# Editing a helical minibinder against a RidA family protein

An arginine projects from a helix of the target, a RidA family protein, offering both a positive charge and a long hydrocarbon stem. Alanines and a leucine lie beside it, with more charged residues around them. The binder modelled against this site had 78 residues. All structures and effects on binding described here were inferred by computation, not observed in experiments.

Target sequence: MSITRYESSAVYSKVTEANGMVFTAGVIPTDLARDVTGQTSEVLAEIDRLLALAGTDKSKVVQATVWLNDIRHRDGMNTAWSAWLGGKDAPARACVEAKLIDPRMLVEISVVAVK

Starting binder: DKALEEAARNGTHKDVFIAFVEVMNKFENGKMSREEFKRLSELLRARLVQLYKESGGDKEKESYIIALDRLYKRALSQ

A model of the two together, with the target as the first chain:
């Protein structure tokens, strides 16, 4: 068994891969002036990029965890999420409230995909 | 469309990739023709390549090109 790591720093990898499974780190937005829909769209685009680097894509995501800074943002997050999925291949998803690393970050998402 | 053209002319590599994902999603959802998808994707890719070359081969910018190419191929194959 081997582990492939993509875009690693000393403290984490943005993507890891083992046994045909692909795991992303928690992905956070960088344009913090956007509302939760805009922040979610940016995060999902980054997830698309990370999955593609590992040779998979959003149709293969089996599990997702969404952390919201405030659960009342769920509808705005779902607007971006639904547009991203296009009515296809919805993963097992948990959506919960948590304090994120910066109070302006409204959303963080991590996914697990198969290859 | 104006944001898409602005990203293609003046955007960072991240701006360009976000624009590409929006284009890809529209195409995959039947809201864009195959010919227009190819045209816009090639325009956005050309900007990424320009930024990569200007950076002297920055690895992060290279990863965005690799990701775009893989997603483009998958979108057209479906």
């Amino acid at each position: 068994m081997s582990i492939t790591r993509y875009e690693s720093s000393a403290v984490y990898s943005k993507v890891t891969e083992a046994n045909g499974m692909v795991f992303t780190a928690g992905v956070i937005p960088t344009d913090l002036a956007r509302d939760v829909t805009g922040q979610t769209s940016e995060v999902l685009a980054e997830i698309d990029r990370l999955l593609a680097l590992a040779g998979t894509d959003k149709s293969k995501v089996v599990q997702a965890t969404v952390w919201l800074n405030d659960i009342r943002h769920r509808d705005g997050m779902n607007t971006a999420w639904s547009a991203w999925l296009g009515g296809k291949d919805a993963p097992a998803r948990a959506c919960v409230e948590a304090k994120l690393i910066d109070p302006r970050m409204l959303v963080e998402i991590s996914v697990v995909a198969v290859k | 469309d104006k944001a898409l053209e602005e990203a293609a002319r003046n955007g960072t590599h991240k701006d360009v990739f976000i624009a590409f994902v929006e284009v890809m999603n529209k195409f995959e959802n039947g809201k864009m023709s195959r010919e227009e998808f190819k045209r816009l994707s090639e325009l956005l890719r050309a900007r990424l390549v320009q930024l990569y070359k200007e950076s002297g081969g920055d690895k992060e910018k290279e990863s965005y090109i690799i990701a775009l190419d893989r997603l483009y191929k998958r979108a057209l194959s479906q």

The starting binder laid its second and fourth helices against the site, surrounding that arginine, target Arg49, with its own Phe17, Ser63, Tyr64 and Ala67. Each design was made from, and compared with, the parent sequence, meaning the best binder up to that point.

## Design 1: Y64E+A67E

Binder Tyr64 and Ala67, which both rested against target Arg49 from the fourth helix, became glutamates. The calculation strongly disfavored the pair, and no reliable binding arrangement emerged. Acids might seem natural partners for an arginine, but these probably sacrificed packing along its stem and put charge where there was little room or water.

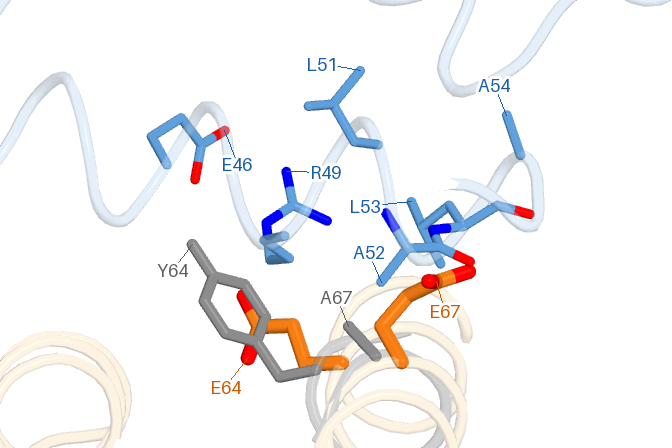
Y64E+A67E laid onto the parent's pose near target Glu46, Arg49 and Leu53, with old side chains gray, new ones orange and target residues blue. Only one of the repeated predictions is pictured each time, with dashes for its possible hydrogen bonds; the text counts only contacts that most of the models share.

## Design 2: I18T

In the binder's second helix, Ile18 lay against target Glu42 and was replaced by threonine. This edit was favored by the calculation and carried forward. Thr18 settled against target Ala45. A smaller, partly polar side chain may have suited this boundary between an acid and a small hydrophobic surface.

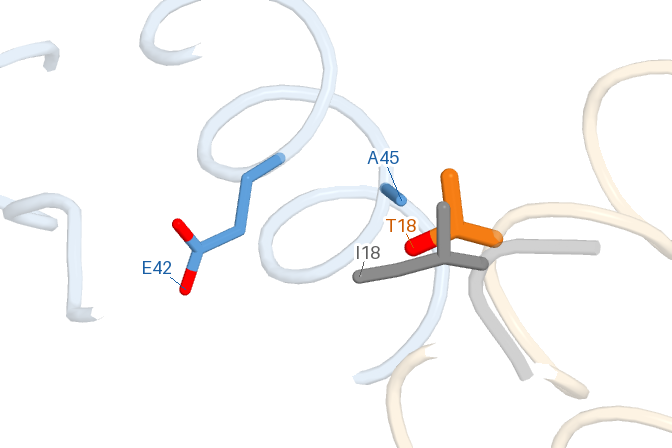
I18T beside target Glu42 and Ala45.

## Design 3: S63W

Tryptophan replaced binder Ser63, a fourth-helix residue that hydrogen-bonded to target Arg49 and touched target Leu53. The design was strongly disfavored. Trp63 leaned on target Glu7 and Leu53 but made no bond to the arginine. Contacts also shifted at the far end of the interface, suggesting that the bulky ring both removed a useful bond and nudged the binder out of position.

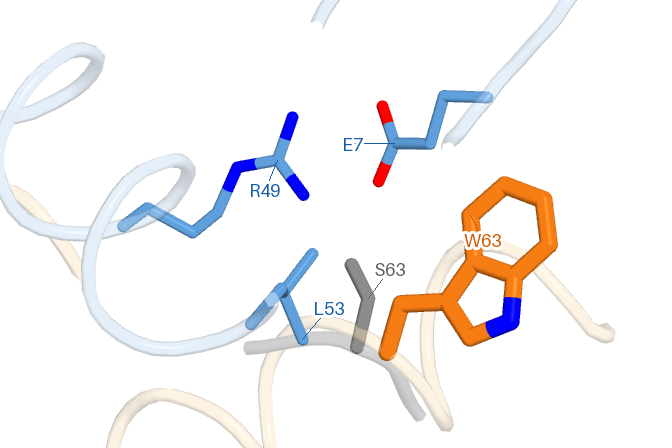
S63W among target Glu7, Arg49 and Leu53.

## Design 4: T18F+R74D

Binder Thr18, in contact with target Ala45, became phenylalanine, while binder Arg74, salt-bridged to target Asp57, became aspartate. The calculation disfavored this combination by a wide margin. Phe18 spread over target Ser41, Glu42 and Ala45, and Asp74 placed a negative charge beside target Asp57. Turning attraction into repulsion was a likely cost, although the ring's effect could not be separated from it.

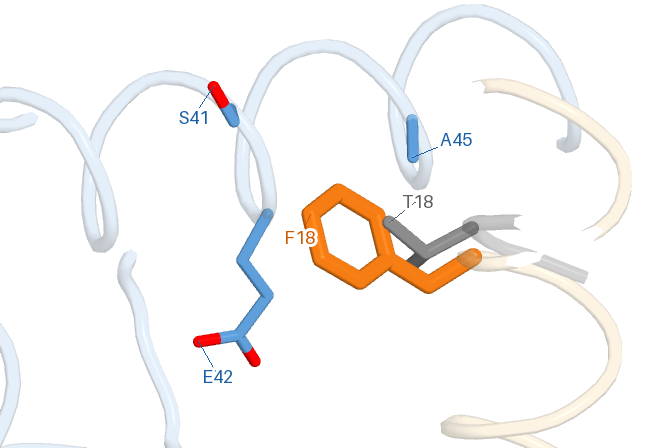
T18F with target Ser41, Glu42 and Ala45.

## Design 5: R70N+L71V

Binder Arg70 hydrogen-bonded to the backbone of target Ala52 and Leu53, and its neighbor Leu71 covered target Asp48 and Ala52. Shortening them to asparagine and valine was heavily disfavored. Asn70 kept the bond to target Ala52 but lost the one to Leu53, and Val71 only grazed the leucine's former partners. Both replacements probably lacked the reach to span the gap.

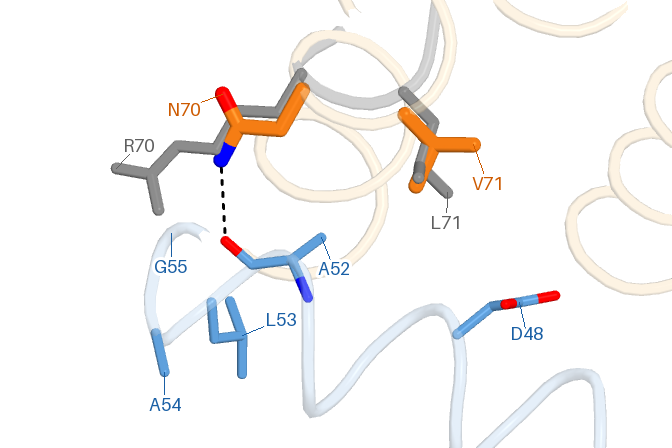
R70N+L71V facing target Asp48, Ala52 and Leu53.

## Design 6: L44A

Binder Leu44, in the third helix and without lasting contact with the target, was trimmed to alanine. The calculation favored the edit, so the parent sequence now carried I18T+L44A. Ala44 also stayed clear of the target. Elsewhere, binder Asn25 gained contact with target Ala83 and Trp84, and binder Asn29 bonded to the backbone of that alanine, while binder Glu28 lost a backbone hydrogen bond to target Lys88. The binder's helices may have settled differently against one another.

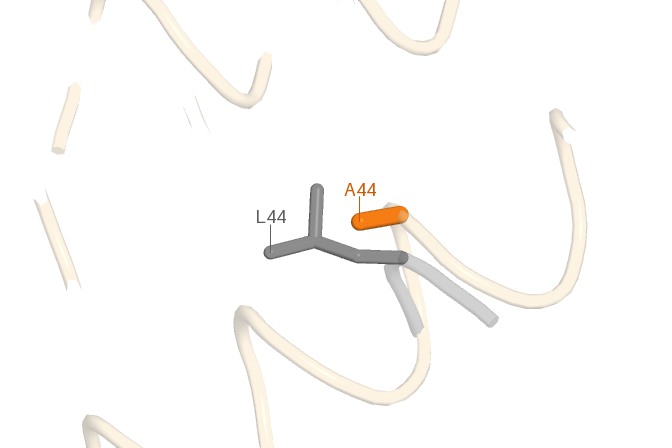
L44A, with no target residue near enough to be drawn.

## Design 7: N25W

Binder Asn25, which hydrogen-bonded to target Lys58 and touched target Ala83 and Trp84, was enlarged to tryptophan. The design was neither favored nor disfavored, and the parent sequence stood. Trp25 lay across target Ser41, Leu44, Ala83 and Trp84 and bonded to target Asp48. However, binder Phe17 lost contact with target Ala45, as did binder Val21 with target Asp48, so gains and losses may have cancelled.

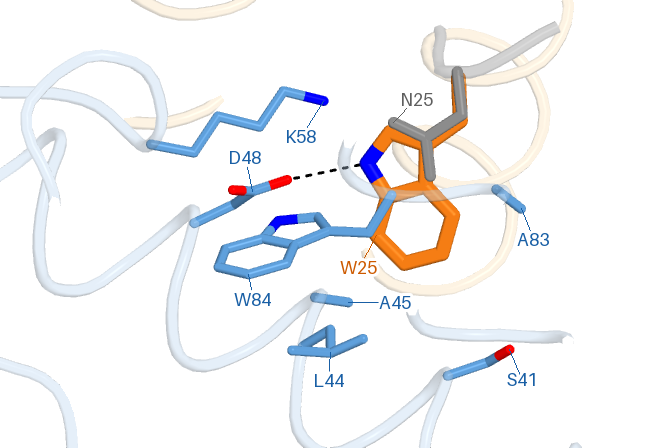
N25W among target Ser41, Leu44, Asp48, Lys58, Ala83 and Trp84.

## Design 8: F17V+Q78M

Valine replaced binder Phe17, which covered target Ala45 and Arg49, and methionine replaced the binder's terminal Gln78, which just brushed target Lys88. The result was strongly disfavored by the calculation. Val17 scarcely reached either partner, Met78 remained peripheral, and the contacts with target Ala83 and Trp84 disappeared. Loss of the aromatic ring was the likelier cause, though neither edit was tested alone.

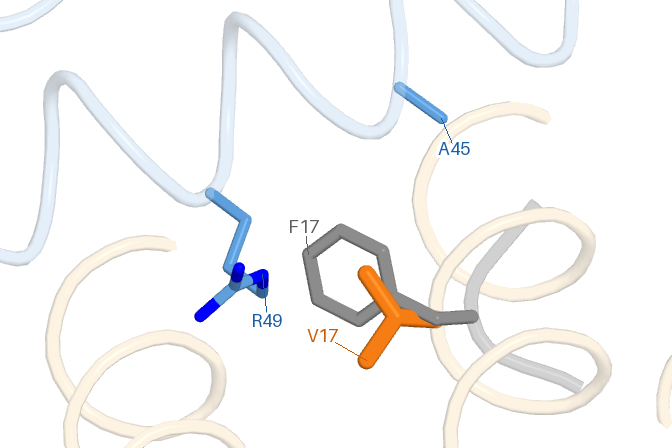
F17V opposite target Ala45 and Arg49.

## Design 9: S63D+Y64K

Binder Ser63 and Tyr64, the first bonded to target Arg49 and the second pressed against it, became aspartate and lysine. The calculation strongly disfavored this design and could not place the binder with confidence. Lysine may have been repelled by the arginine, while aspartate may have been costly to bury beside target Leu53.

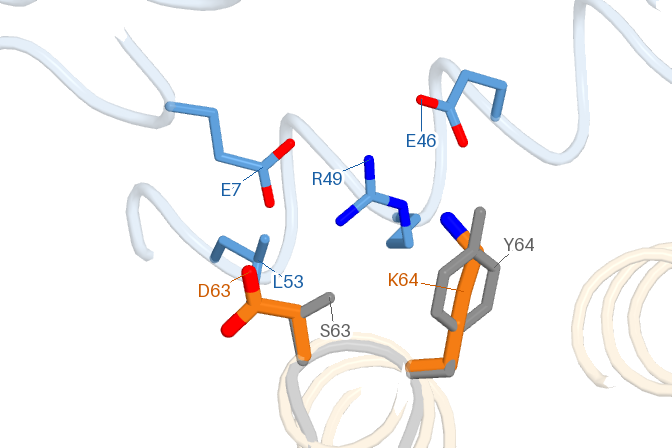
S63D+Y64K laid onto the parent's pose near target Glu7, Glu46, Arg49 and Leu53.

## Design 10: E62K

Binder Glu62 sat in the fourth helix with no consistent target partner, and lysine reversed its charge. The calculation was essentially indifferent, and the edit was not kept. Lys62 found no partner either, suggesting that charge mattered little at this position.

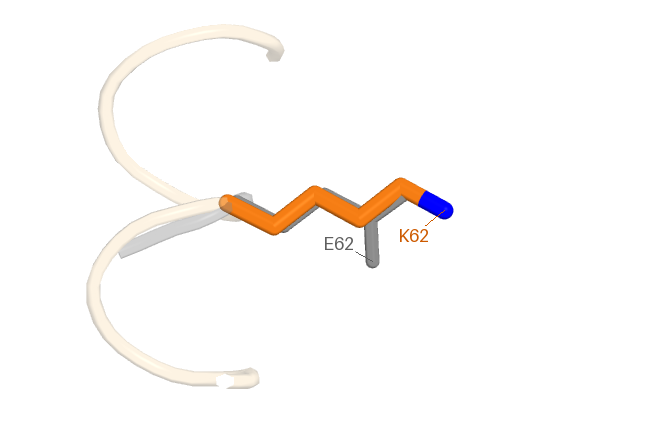
E62K, with no target residue close enough to appear.

## Design 11: E22Y

Tyrosine took the place of binder Glu22, which formed a salt bridge from the second helix to target Arg34. This edit was disfavored. Tyr22 made no stable contact with the target, so the binder apparently gave up a charge pair and received nothing in return.

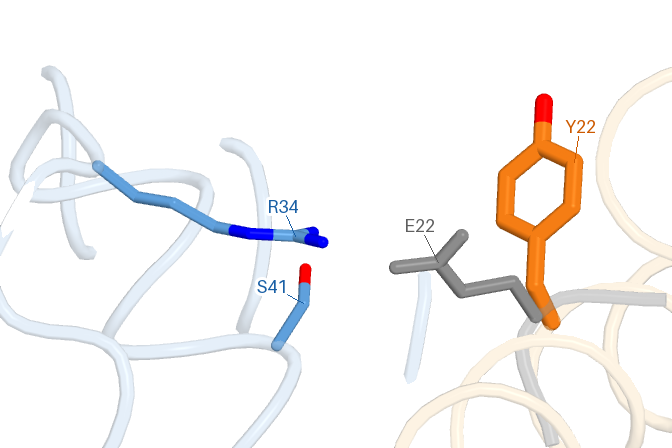
E22Y near target Arg34 and Ser41.

## Design 12: E28G+R74V

Binder Glu28, salt-bridged to target Lys58, became glycine. Binder Arg74, which lay against target Asp57 and near the like charge of that same lysine, became valine. Together they were disfavored by the calculation. Gly28 only skimmed target Lys88, Val74 hardly reached target Asp57, and contacts with target Ala83 and Trp84 were lost. The missing salt bridge, valine's short reach or glycine's tendency to loosen helices could each have contributed.

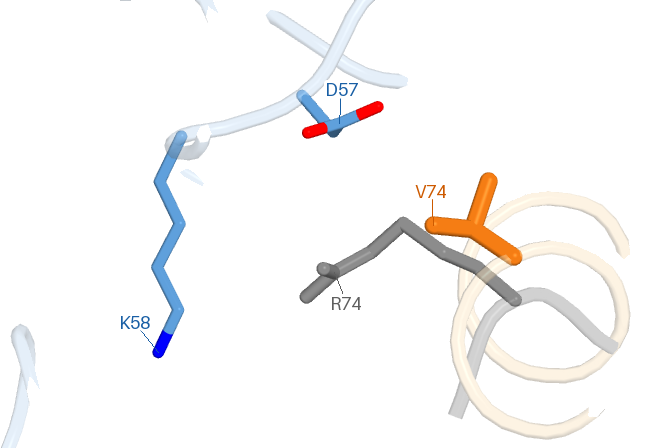
R74V beside target Asp57 and Lys58.

## Design 13: A67F

Binder Ala67, tucked against target Arg49, was changed to phenylalanine. This single edit was strongly disfavored and left no dependable model of the complex. The space probably held little more than a methyl group, which would also fit the earlier result with glutamate here.

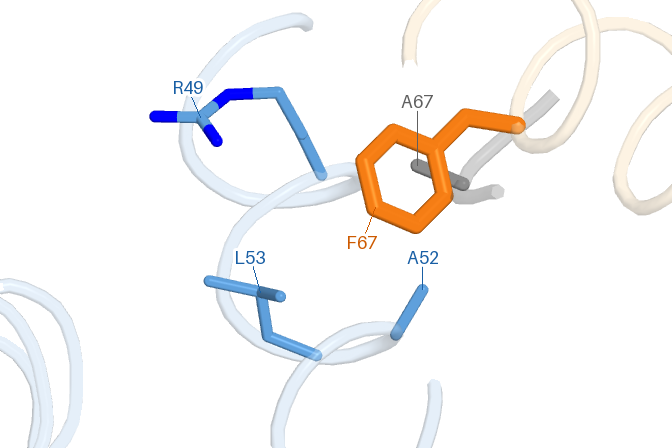
A67F with target Arg49, Ala52 and Leu53.

## Design 14: Y64L+I66V

Leucine replaced binder Tyr64, which touched target Arg49, and valine replaced binder Ile66, which touched target Leu53. The calculation heavily disfavored the pair. Leu64 still met the arginine, but Val66 lost steady contact, and packing by other binder residues on target Asp48, Ala52 and Leu53 thinned. Keeping the side chains hydrophobic was apparently insufficient without the original shape and length.

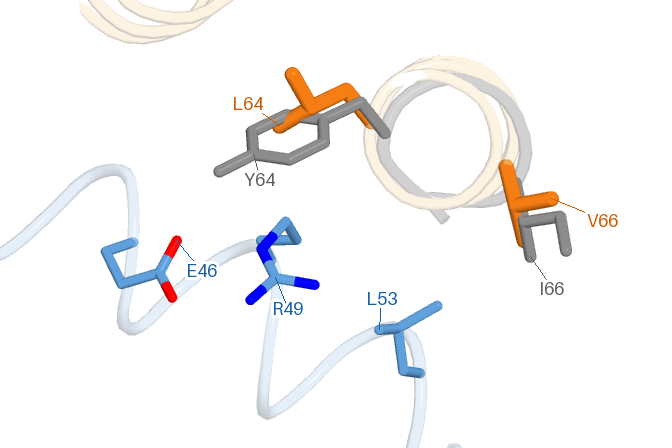
Y64L+I66V opposite target Glu46, Arg49 and Leu53.

## Design 15: R70H

Histidine was substituted for binder Arg70, the residue bonded to the backbone of target Ala52 and Leu53. The calculation disfavored it. His70 touched target Ala52 and Gly55 and bonded to the backbone of target Thr56, while binder Leu71 slipped off target Ala52. Arginine's long, charged side chain probably suited the carbonyls at the end of the target helix better than histidine or asparagine did.

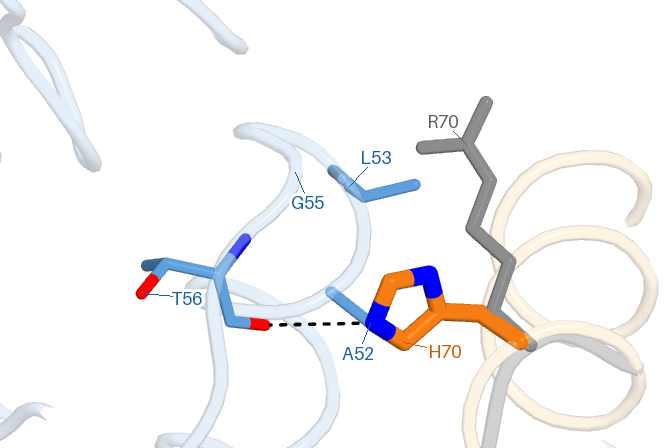
R70H near target Ala52, Leu53, Gly55 and Thr56.

## Design 16: D15Q+L51V

Binder Asp15 in the second helix became glutamine, and binder Leu51 in the third became valine. Neither had been in regular contact with the target. The pair was favored by the calculation and joined the parent sequence. The new residues also lacked steady target partners, and binder Leu71 lost its contact with target Ala52, so the contacts did not explain the gain.

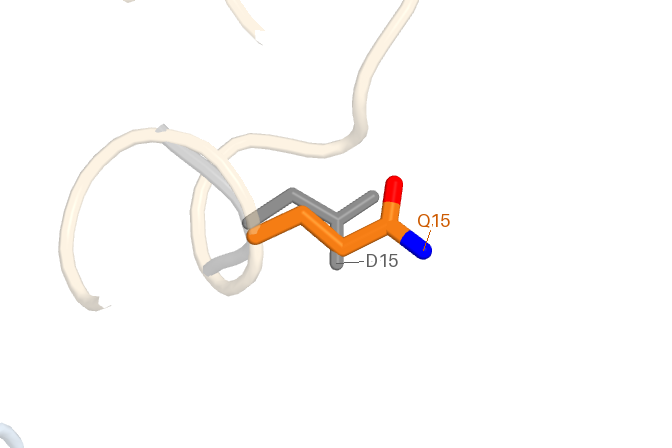
D15Q, with no target residue within drawing range.

## Design 17: K14A+L71F

Binder Lys14, in glancing contact with target Thr30, became alanine, and binder Leu71, resting on target Asp48, became phenylalanine. This design was strongly disfavored. Ala14 had no lasting partner and Phe71 still met target Asp48, but binder Ser63 and Ile66 both came away from target Leu53. The larger ring may have levered the fourth helix outward, although a cost from K14A could not be excluded.

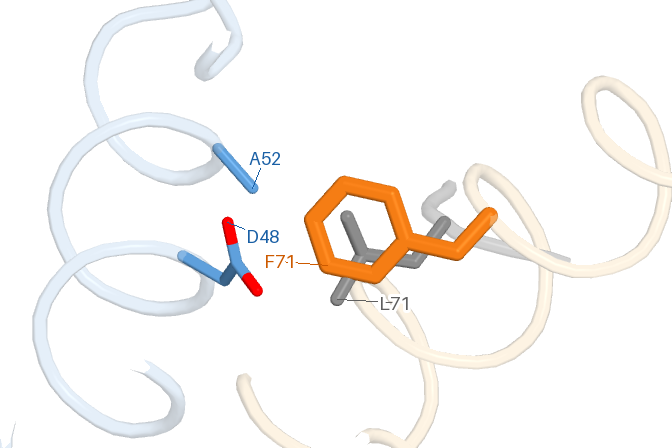
L71F beside target Asp48 and Ala52.

## The resulting binder

The best design overall was Design 16, carrying D15Q+I18T+L44A+L51V. The calculation strongly favored it over the starting binder and predicted its interface with confidence.

Final binder: DKALEEAARNGTHKQVFTAFVEVMNKFENGKMSREEFKRLSELARARLVQVYKESGGDKEKESYIIALDRLYKRALSQ

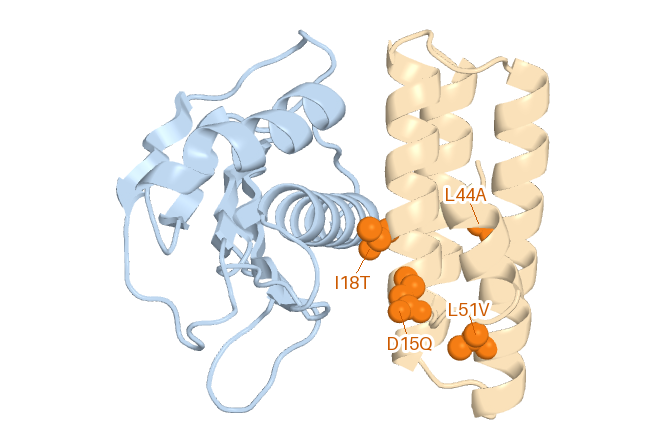
The whole final complex, with the target pale blue, the binder pale orange and the side chains that differ from the start as orange spheres.

## What this target wants from a binder

The predictions favored a close fit around target Arg49, made of aromatic side chains at binder positions 17 and 64, a small hydrogen-bonding serine at 63 and an alanine at 67. The evidence for the aromatics came only from paired edits. Beside this core, binder Val21, Ile66 and Leu71 supplied aliphatic packing on target Ala45, Leu53 and Asp48 respectively, and threonine was preferred to isoleucine at binder position 18.

Around the rim, the favored design matched charges: binder Glu22 with target Arg34, binder Glu28 with target Lys58, and binder Arg74 with target Asp57. Binder Arg70 reached the backbone at the end of the target helix. Binder position 25 accepted either asparagine or tryptophan, and some predicted gains came from edits outside the contact surface.

The changes to avoid, according to the predictions, were bulk at binder positions 63 and 67, pairs of new charges around target Arg49, shorter side chains at the main packing positions, and loss of the rim's salt bridges.